Shaping an antibody against a WD40 repeat protein

A tryptophan sits at the end of a strand in this target, a WD40 repeat domain-containing protein from Limnoglobus roseus, just before an aspartate in the adjoining loop. Our binder is an antibody Fv that reaches across this strand and the nearby loops. All structures and outcomes here are computed predictions, untested by experiment.

Target sequence: MVSPDKEWIAFACGQTIISQPVRDRFERKVVENDNTHQYTGLAFHSSGGLLAVTNNDRTVRMIDAATWQSRHAYAWDIGRMRSIAFAPDGTVAAAGSDTGKVVLWDVEV

Starting Fv: VH: QVQLQESGPGLVKPSETLSLTCSISGVSIRNSLSSWIRQSPGKGLEWIGYINQFGYASYNPSLKSRLTISVDTSKNQFSLKITSVTAADTAVYYCASKDLLPYTYTDYWGQGTPVTVSS VL: EIVLTQSPATLSVSPGGRASLSCRASQSVDDFFSWYQQKPGQAPRLVIYGASKRATDISPRFSGSRSGTDFNLTISRMQSGDFAVYFCQQDDETPYTFGQGTKLEIK

Computed backbone of the complex, before any changes:
């Protein structure tokens, strides 16, 4: 997943998120899952300030894309989370689960 | 210091509504999973349900038709209602909060409030 | 609903001894599994989460393990504060469920 300013490429790698700078002079960022479960999907917010990730522990995390620390975390009883997307204007997010259910919420920036 | 406190009537008449509130201090409900659990001598610990900061609730199917959990993030509070109560609803009721951000590897429980359903 | 069956119902252990408590789940719960300690008149306290990880401020004398759907809690060098009722809990699928408890008492 490429950040909106195209300076970062982020991808899930099992229990880690790796954010690779496009330019070769910056250090890559590694975000470890703080439990034994796996990250499953990710999306950048259109502002570039947030990375949303789904986790197979049924949560969604919002990671600050400047500090790479979790800013928010949410849970729903819809199954294991698999996918995440933001509306083009960045005001709404949607996450989908392994049961085919979807939740929507207003984004806090 | 994180603290949770249950409040509400300790005695409820049969067929009426049990109503409890959990007040949280020291952590924001906006990043927590807020739960109700009850404990009785006959049934042990029973998960009632949870609610997230968006108002999405998940309920134990055994209680779902009589159960409402609500959240007020501005007051850092969440609540429980069980309608049409019977003696089977007599228990100690706990509220609990799991901090989803950051994972602290613990949860927080209130002290518990006994509720008796009796005429 | 996922049933958690604890054994034994009561376990007597001498101070300084070692306790081993079992919990069996009726189906796979992966690592979405916890152990709680409850003393009289108190709320349950989280001891182990993720099947094997100690909660904050829990002594390393407490150890959790999983083999398939069988889960164990081991307490070494038993101290007076360890004699309590212990509950297992799964949070893989709602409704979340608890075991019926194991009472750990002084021998």

Numbering is sequential along each chain. Binder residues carry VH or VL, and unmarked residues, such as that W76 and D77, are the target's. Each candidate is made from the best design so far and compared with it, and its swaps are carried forward only if it does better.

1. VH L33, in CDR-H1, rests against A75, while VH T104, in CDR-H3, has no lasting contact. Is VH L33F with VH T104K deleterious to binding? Prediction: no, it is advantageous, and both swaps are kept. The phenylalanine still covers A75, the lysine grazes D34, and the CDR-H3 backbone gains hydrogen bonds to R61, though VH S58 lets go of D77. A broad ring may cover the small alanine better, but either swap could be responsible.

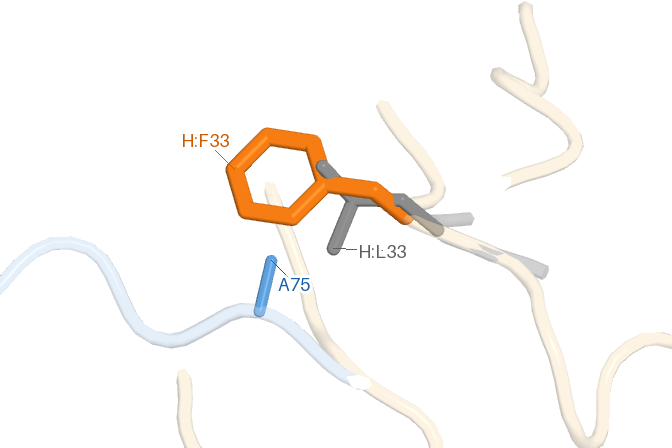
VH L33F beside A75, with the old side chain gray, the new one orange and target residues blue. Each close-up shows one of several predicted models, with close polar atoms joined by dashes; a bond that most other predictions lack is treated as absent in the text.

2. VH Y50, in CDR-H2, leans on D77 and hydrogen-bonds to its backbone, and the backbone of VH P102 bonds to R61. Can you tell whether VH Y50V with VH P102I improves affinity? Prediction: no, affinity drops sharply. No reliable binding arrangement emerges. Valine has no side-chain hydrogen bond to offer, and removing proline may loosen CDR-H3.

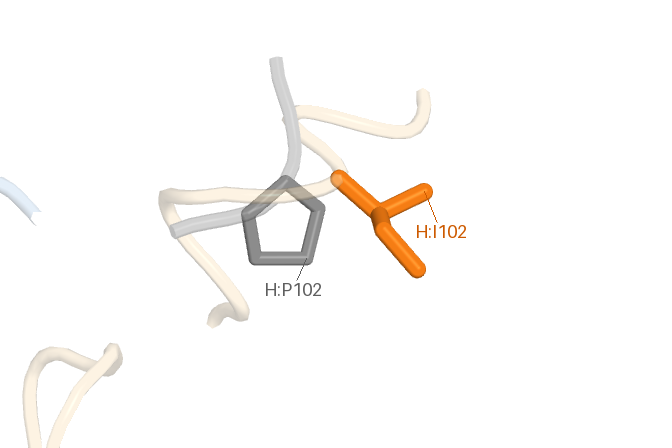
VH P102I, with no target residue near enough to draw.

3. VH Y103 touches V31 and R61 and hydrogen-bonds to S70, while VH K104 grazes D34. In which direction does VH Y103F with VH K104S push binding? Prediction: downward. The phenylalanine lies against N33, D34 and R61 without the S70 bond, and the serine makes no lasting contact. The missing hydroxyl, or the lost positive charge near D34, could account for this.

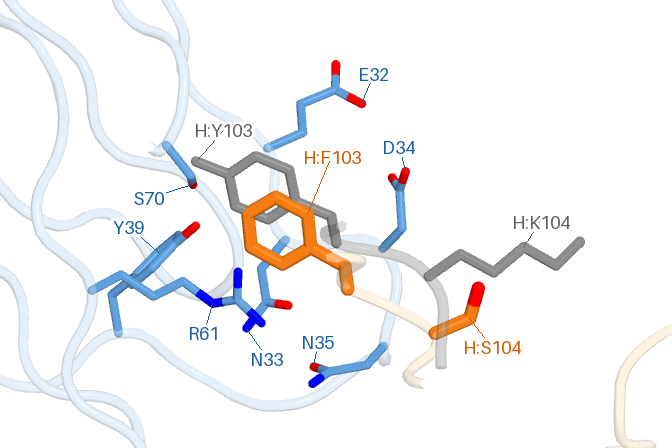
VH Y103F and VH K104S, with target residues including N33, D34, R61 and S70.

4. VH F33 covers A75, and VH L101 touches S70 and H72 while its backbone bonds to R61. Could VH F33L with VH L101I give a tighter hold? Prediction: no, a looser hold. Leucine only skims A75, and isoleucine meets S70 and R71 but loses H72 and the R61 bond. A new salt bridge from VH R30 to E108 apparently fails to make up for the poorer fit.

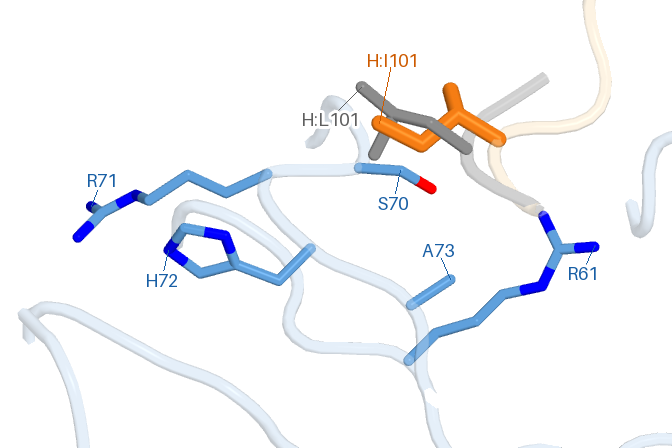
VH L101I near R61, S70, R71 and H72.

5. VH Y103 lies against V31 and R61 and bonds to S70, and VL F32, in CDR-L1, contacts H37, D57, R58 and R80. Is VH Y103H with VL F32L deleterious to binding? Prediction: yes, strongly so. Histidine merely brushes D34, leucine keeps only H37 and D57, and CDR-H3 loses backbone bonds to R61. Aromatic faces stack well against arginine, which may be why these smaller replacements fare poorly.

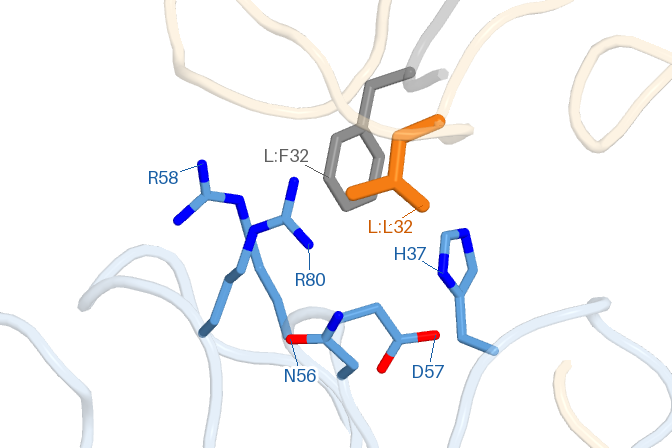
VL F32L among H37, N56, D57, R58 and R80.

6. VH Y50 bonds to the backbone of D77, while VL D92, in CDR-L3, forms salt bridges with R58 and R80 and a backbone bond to R58. Would you expect VH Y50N with VL D92L to improve affinity? Prediction: yes, affinity improves, and both swaps are kept. Asparagine hydrogen-bonds to D77 itself, VH F33 spreads onto W76 and D77, and VH Y56 reaches V103. The leucine hardly meets the arginines, so the gain comes despite lost salt bridges. Perhaps the compact asparagine lets its neighbors settle closer, though neither swap is tested alone.

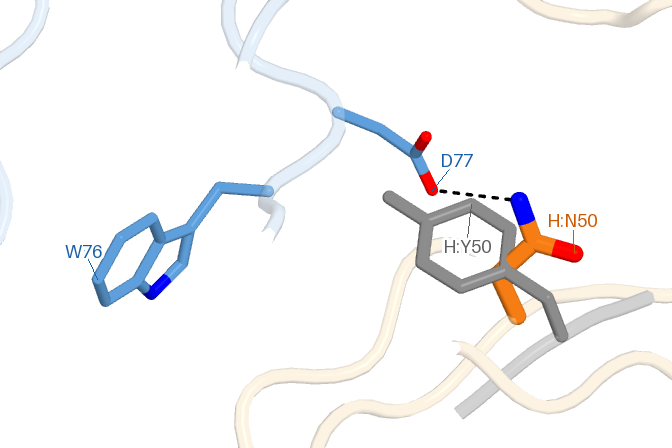
VH Y50N beside W76 and D77.

7. VH N31, in CDR-H1, skims H72 and A73, and VH F54, in CDR-H2, lies against Y74, W76 and W105. Which way does VH N31Y with VH F54I push binding? Prediction: upward, and both swaps are kept. The tyrosine only grazes R71, and isoleucine keeps Y74 and W105 while giving up W76. These contacts do not explain the gain, but they suggest that the aromatic patch accepts an aliphatic partner.

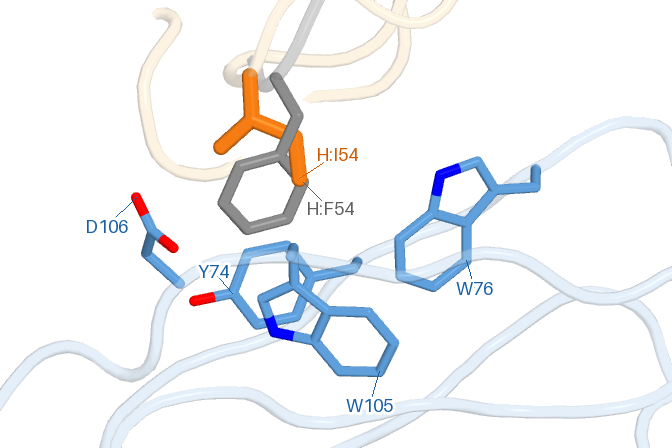
VH F54I with Y74, W76, W105 and D106.

8. VH N52 hydrogen-bonds to the backbone of A75, and VH Q53 bonds to that of A73 while touching Y74. Could VH N52W with VH Q53L tighten the hold? Prediction: no, the hold is far looser. The Fv finds no dependable position. An exposed strand backbone offers hydrogen bonds that amides satisfy well, and these swaps probably forfeit them while crowding the strand.

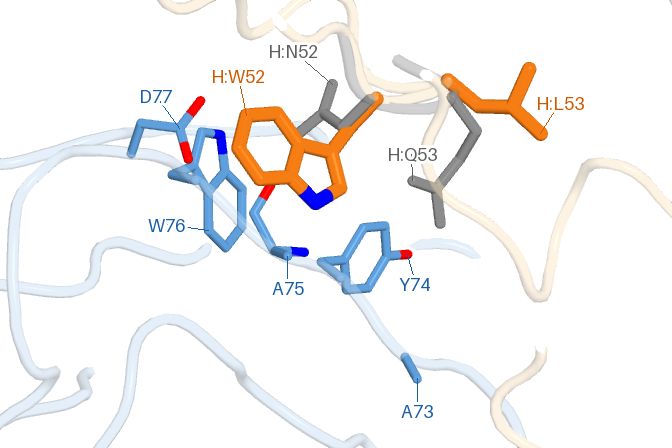
VH N52W and VH Q53L laid onto the earlier design's pose, along the stretch from A73 to D77.

9. VH Y56, in CDR-H2, rests on W76 and V103 and bonds to the backbone of L104, while VL Y96, in CDR-L3, touches and hydrogen-bonds to D77. Is VH Y56K with VL Y96D deleterious to binding? Prediction: yes, severely. The placement of the Fv becomes uncertain. Lysine likely replaces the ring poorly on a hydrophobic surface, and the new aspartate may repel D77.

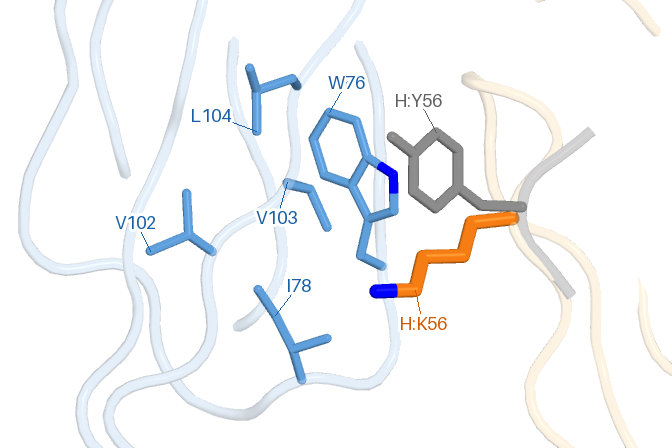
VH Y56K laid onto the earlier design's pose, near W76, I78, V103 and L104.

10. VH Y56 spans W76, V103 and the L104 backbone, and VH L100, in CDR-H3, covers A73, Y74 and A75 while its backbone bonds to R61. Can you say whether VH Y56F with VH L100G improves affinity? Prediction: no, affinity falls steeply. The Fv shifts, with phenylalanine touching W76, I78 and V103 but unable to bond to L104, and glycine scarcely reaching A73. The lost hydroxyl and the uncovered strand are both plausible causes.

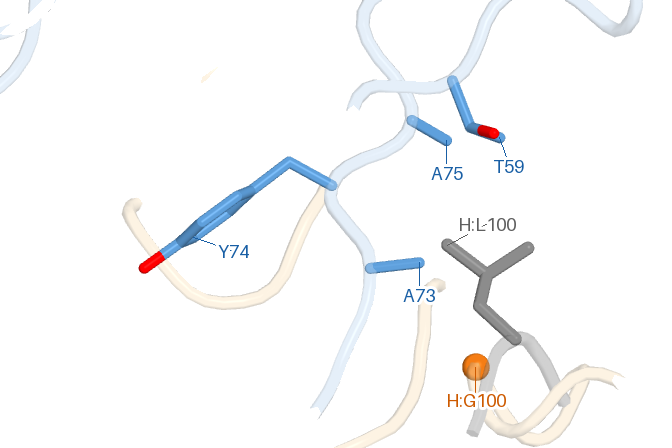
VH L100G beside T59, A73, Y74 and A75.

11. VH Y56 sits on W76 and V103, bonded to L104, and VH Y103 now lies against D34 and N35. In which direction does VH Y56D with VH Y103F push binding? Prediction: far downward. Aspartate makes no lasting contact, and phenylalanine keeps only D34. The Fv moves, and although VH Y31 gains contacts, VH N52 and VH Q53 lose their bonds to the strand. A short, charged side chain seems ill suited to the surface around W76.

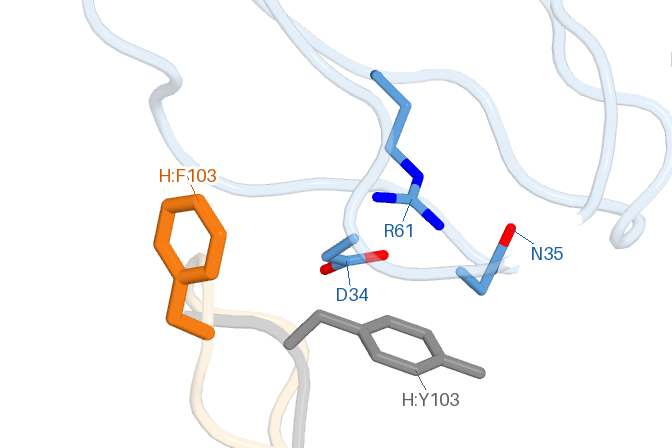
VH Y103F near D34, N35 and R61.

12. VH I54 touches Y74 and W105, and VH L100 covers A73 through A75. Could VH I54Q with VH L100M give a tighter hold? Prediction: no, a much looser one. Glutamine touches Y74, W76 and W105, yet a polar amide may be a poor match for those rings. Methionine gains a backbone bond to A73 but leaves Y74, A75 and R61, suggesting that leucine's branched shape fits better.

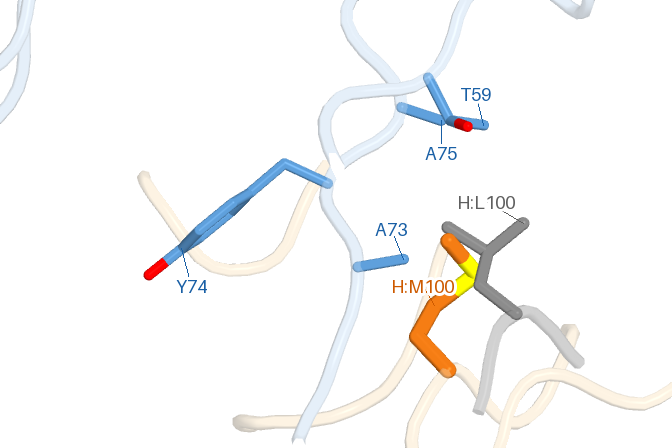
VH L100M beside T59, A73, Y74 and A75.

13. VH F33 spans A75, W76 and D77, and VH S58, in CDR-H2, hydrogen-bonds to D77. Is VH F33L with VH S58A deleterious to binding? Prediction: yes, it is deleterious. Leucine reaches only A75, and alanine touches D77 without bonding to it. As in candidate 4, leucine seems to cover too little, although the lost hydroxyl may contribute.

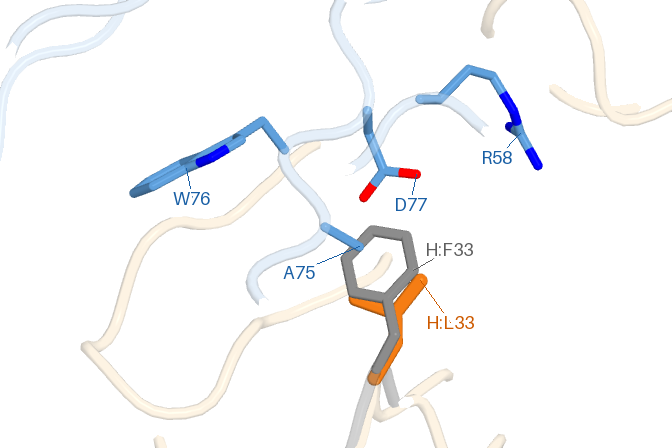
VH F33L with R58, A75, W76 and D77.

14. VH R30, in CDR-H1, forms a salt bridge with E108, and VH Y56 contacts W76, V103 and L104. Do you think VH R30Q with VH Y56T improves affinity? Prediction: no, affinity drops greatly. No trustworthy complex is obtained. Glutamine lacks the charge for a salt bridge, and threonine is probably too short to do the tyrosine's work.

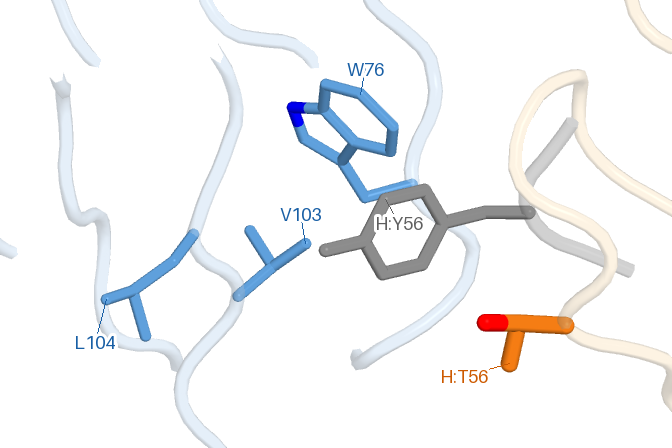
VH Y56T near W76, V103 and L104.

15. VH R30 pairs with E108, while VL T94, in CDR-L3, only brushes D77. Which way does VH R30G with VL T94G push binding? Prediction: steeply downward. Neither glycine keeps a lasting contact, VH F33 leaves W76, and VH N50 no longer nestles against D77. The lost salt bridge may matter, as may the flexibility that glycine adds to both loops.

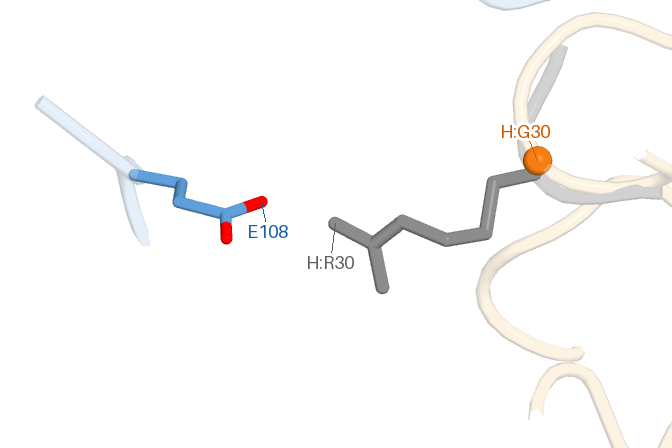
VH R30G opposite E108.

16. VH F33 lies across A75, W76 and D77, and VH Y103 touches D34 and N35. Could VH F33Q with VH Y103F strengthen the hold? Prediction: no, the hold is much weaker. The Fv cannot be placed with confidence. Glutamine presumably lacks the flat, nonpolar face that suits A75 and W76, but VH Y103F has also accompanied other setbacks.

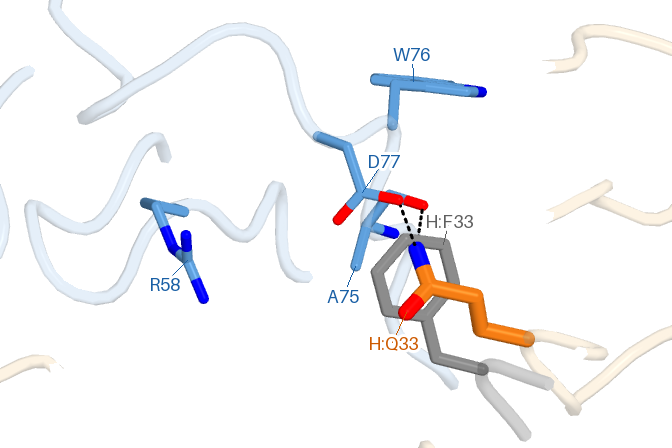
VH F33Q with R58, A75, W76 and D77.

17. VH N52 bonds to the A75 backbone, and VH L101 lies along S70, R71 and H72. Is VH N52Q with VH L101F deleterious to binding? Prediction: yes, heavily. No convincing arrangement is found. Glutamine keeps the amide but may carry it past its partner, and phenylalanine may be too bulky for the space.

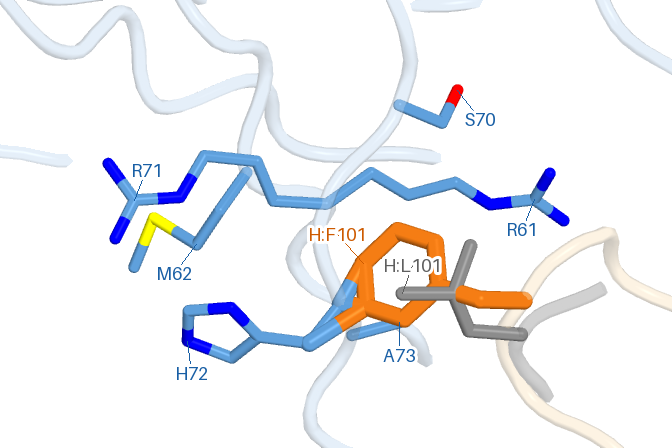
VH L101F near R61, S70, R71 and H72.

18. VH Y56 contacts W76, V103 and L104, and VL F32 touches H37, D57 and R80. Can you tell whether VH Y56S with VL F32W improves affinity? Prediction: no, affinity drops sharply. How the Fv would sit is left unresolved. Serine offers a hydroxyl without tyrosine's reach or ring, and tryptophan may overfill the space beside H37.

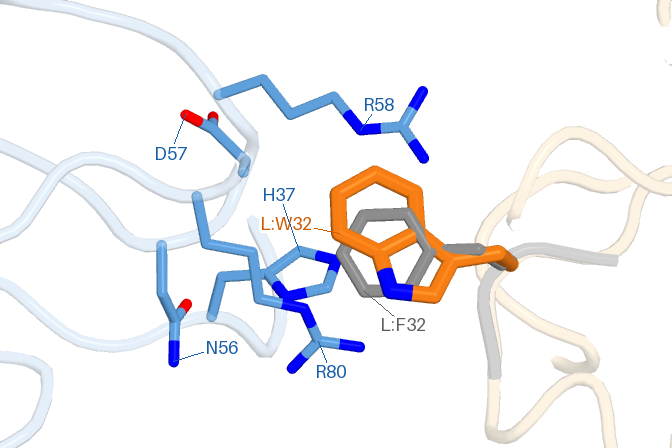
VL F32W among H37, N56, D57, R58 and R80.

The best design overall is candidate 7, carrying VH N31Y, VH L33F, VH Y50N, VH F54I, VH T104K and VL D92L. It is predicted to bind far better than the starting Fv, and its interface is modelled with confidence.

Final Fv: VH: QVQLQESGPGLVKPSETLSLTCSISGVSIRYSFSSWIRQSPGKGLEWIGNINQIGYASYNPSLKSRLTISVDTSKNQFSLKITSVTAADTAVYYCASKDLLPYKYTDYWGQGTPVTVSS VL: EIVLTQSPATLSVSPGGRASLSCRASQSVDDFFSWYQQKPGQAPRLVIYGASKRATDISPRFSGSRSGTDFNLTISRMQSGDFAVYFCQQDLETPYTFGQGTKLEIK

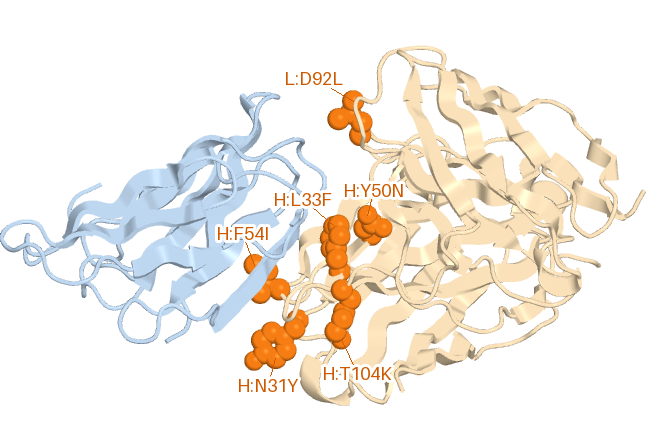
The final complex, with the target pale blue, the binder pale orange and the changed side chains as orange spheres.

What does this target want? Since the swaps come in pairs, each preference is an inference. Along the strand from S70 to W76, the predictions favor both hydrogen bonding and nonpolar cover: the amides of VH N52 and VH Q53 for the backbone, leucines at VH positions 100 and 101, and the ring of VH F33 over A75 and W76. Beside the strand, they favor hydrophobic VH I54 against Y74 and W105, and VH Y56, whose ring meets W76 and V103 while its hydroxyl reaches L104.

In the loops, the predictions favor neutral hydrogen-bond donors around D77, namely VH N50, VH S58 and VL Y96. VH Y103 and VH Y105 lie against D34, and VL F32 fits among H37, D57 and R80. Opposite charges complete the modelled interface, with VH R30 facing E108, VL D30 facing R80 and VL D91 facing R58, although the salt bridges of VL D92 appear dispensable.

The predictions argue against replacing VH Y56 or VH Y103, since every candidate that does so fares worse. They also discourage enlarging VH N52, giving up the ring of VH F33, placing an acid beside D77, and trading the contacting side chains of VH R30 or VH L100 for glycine.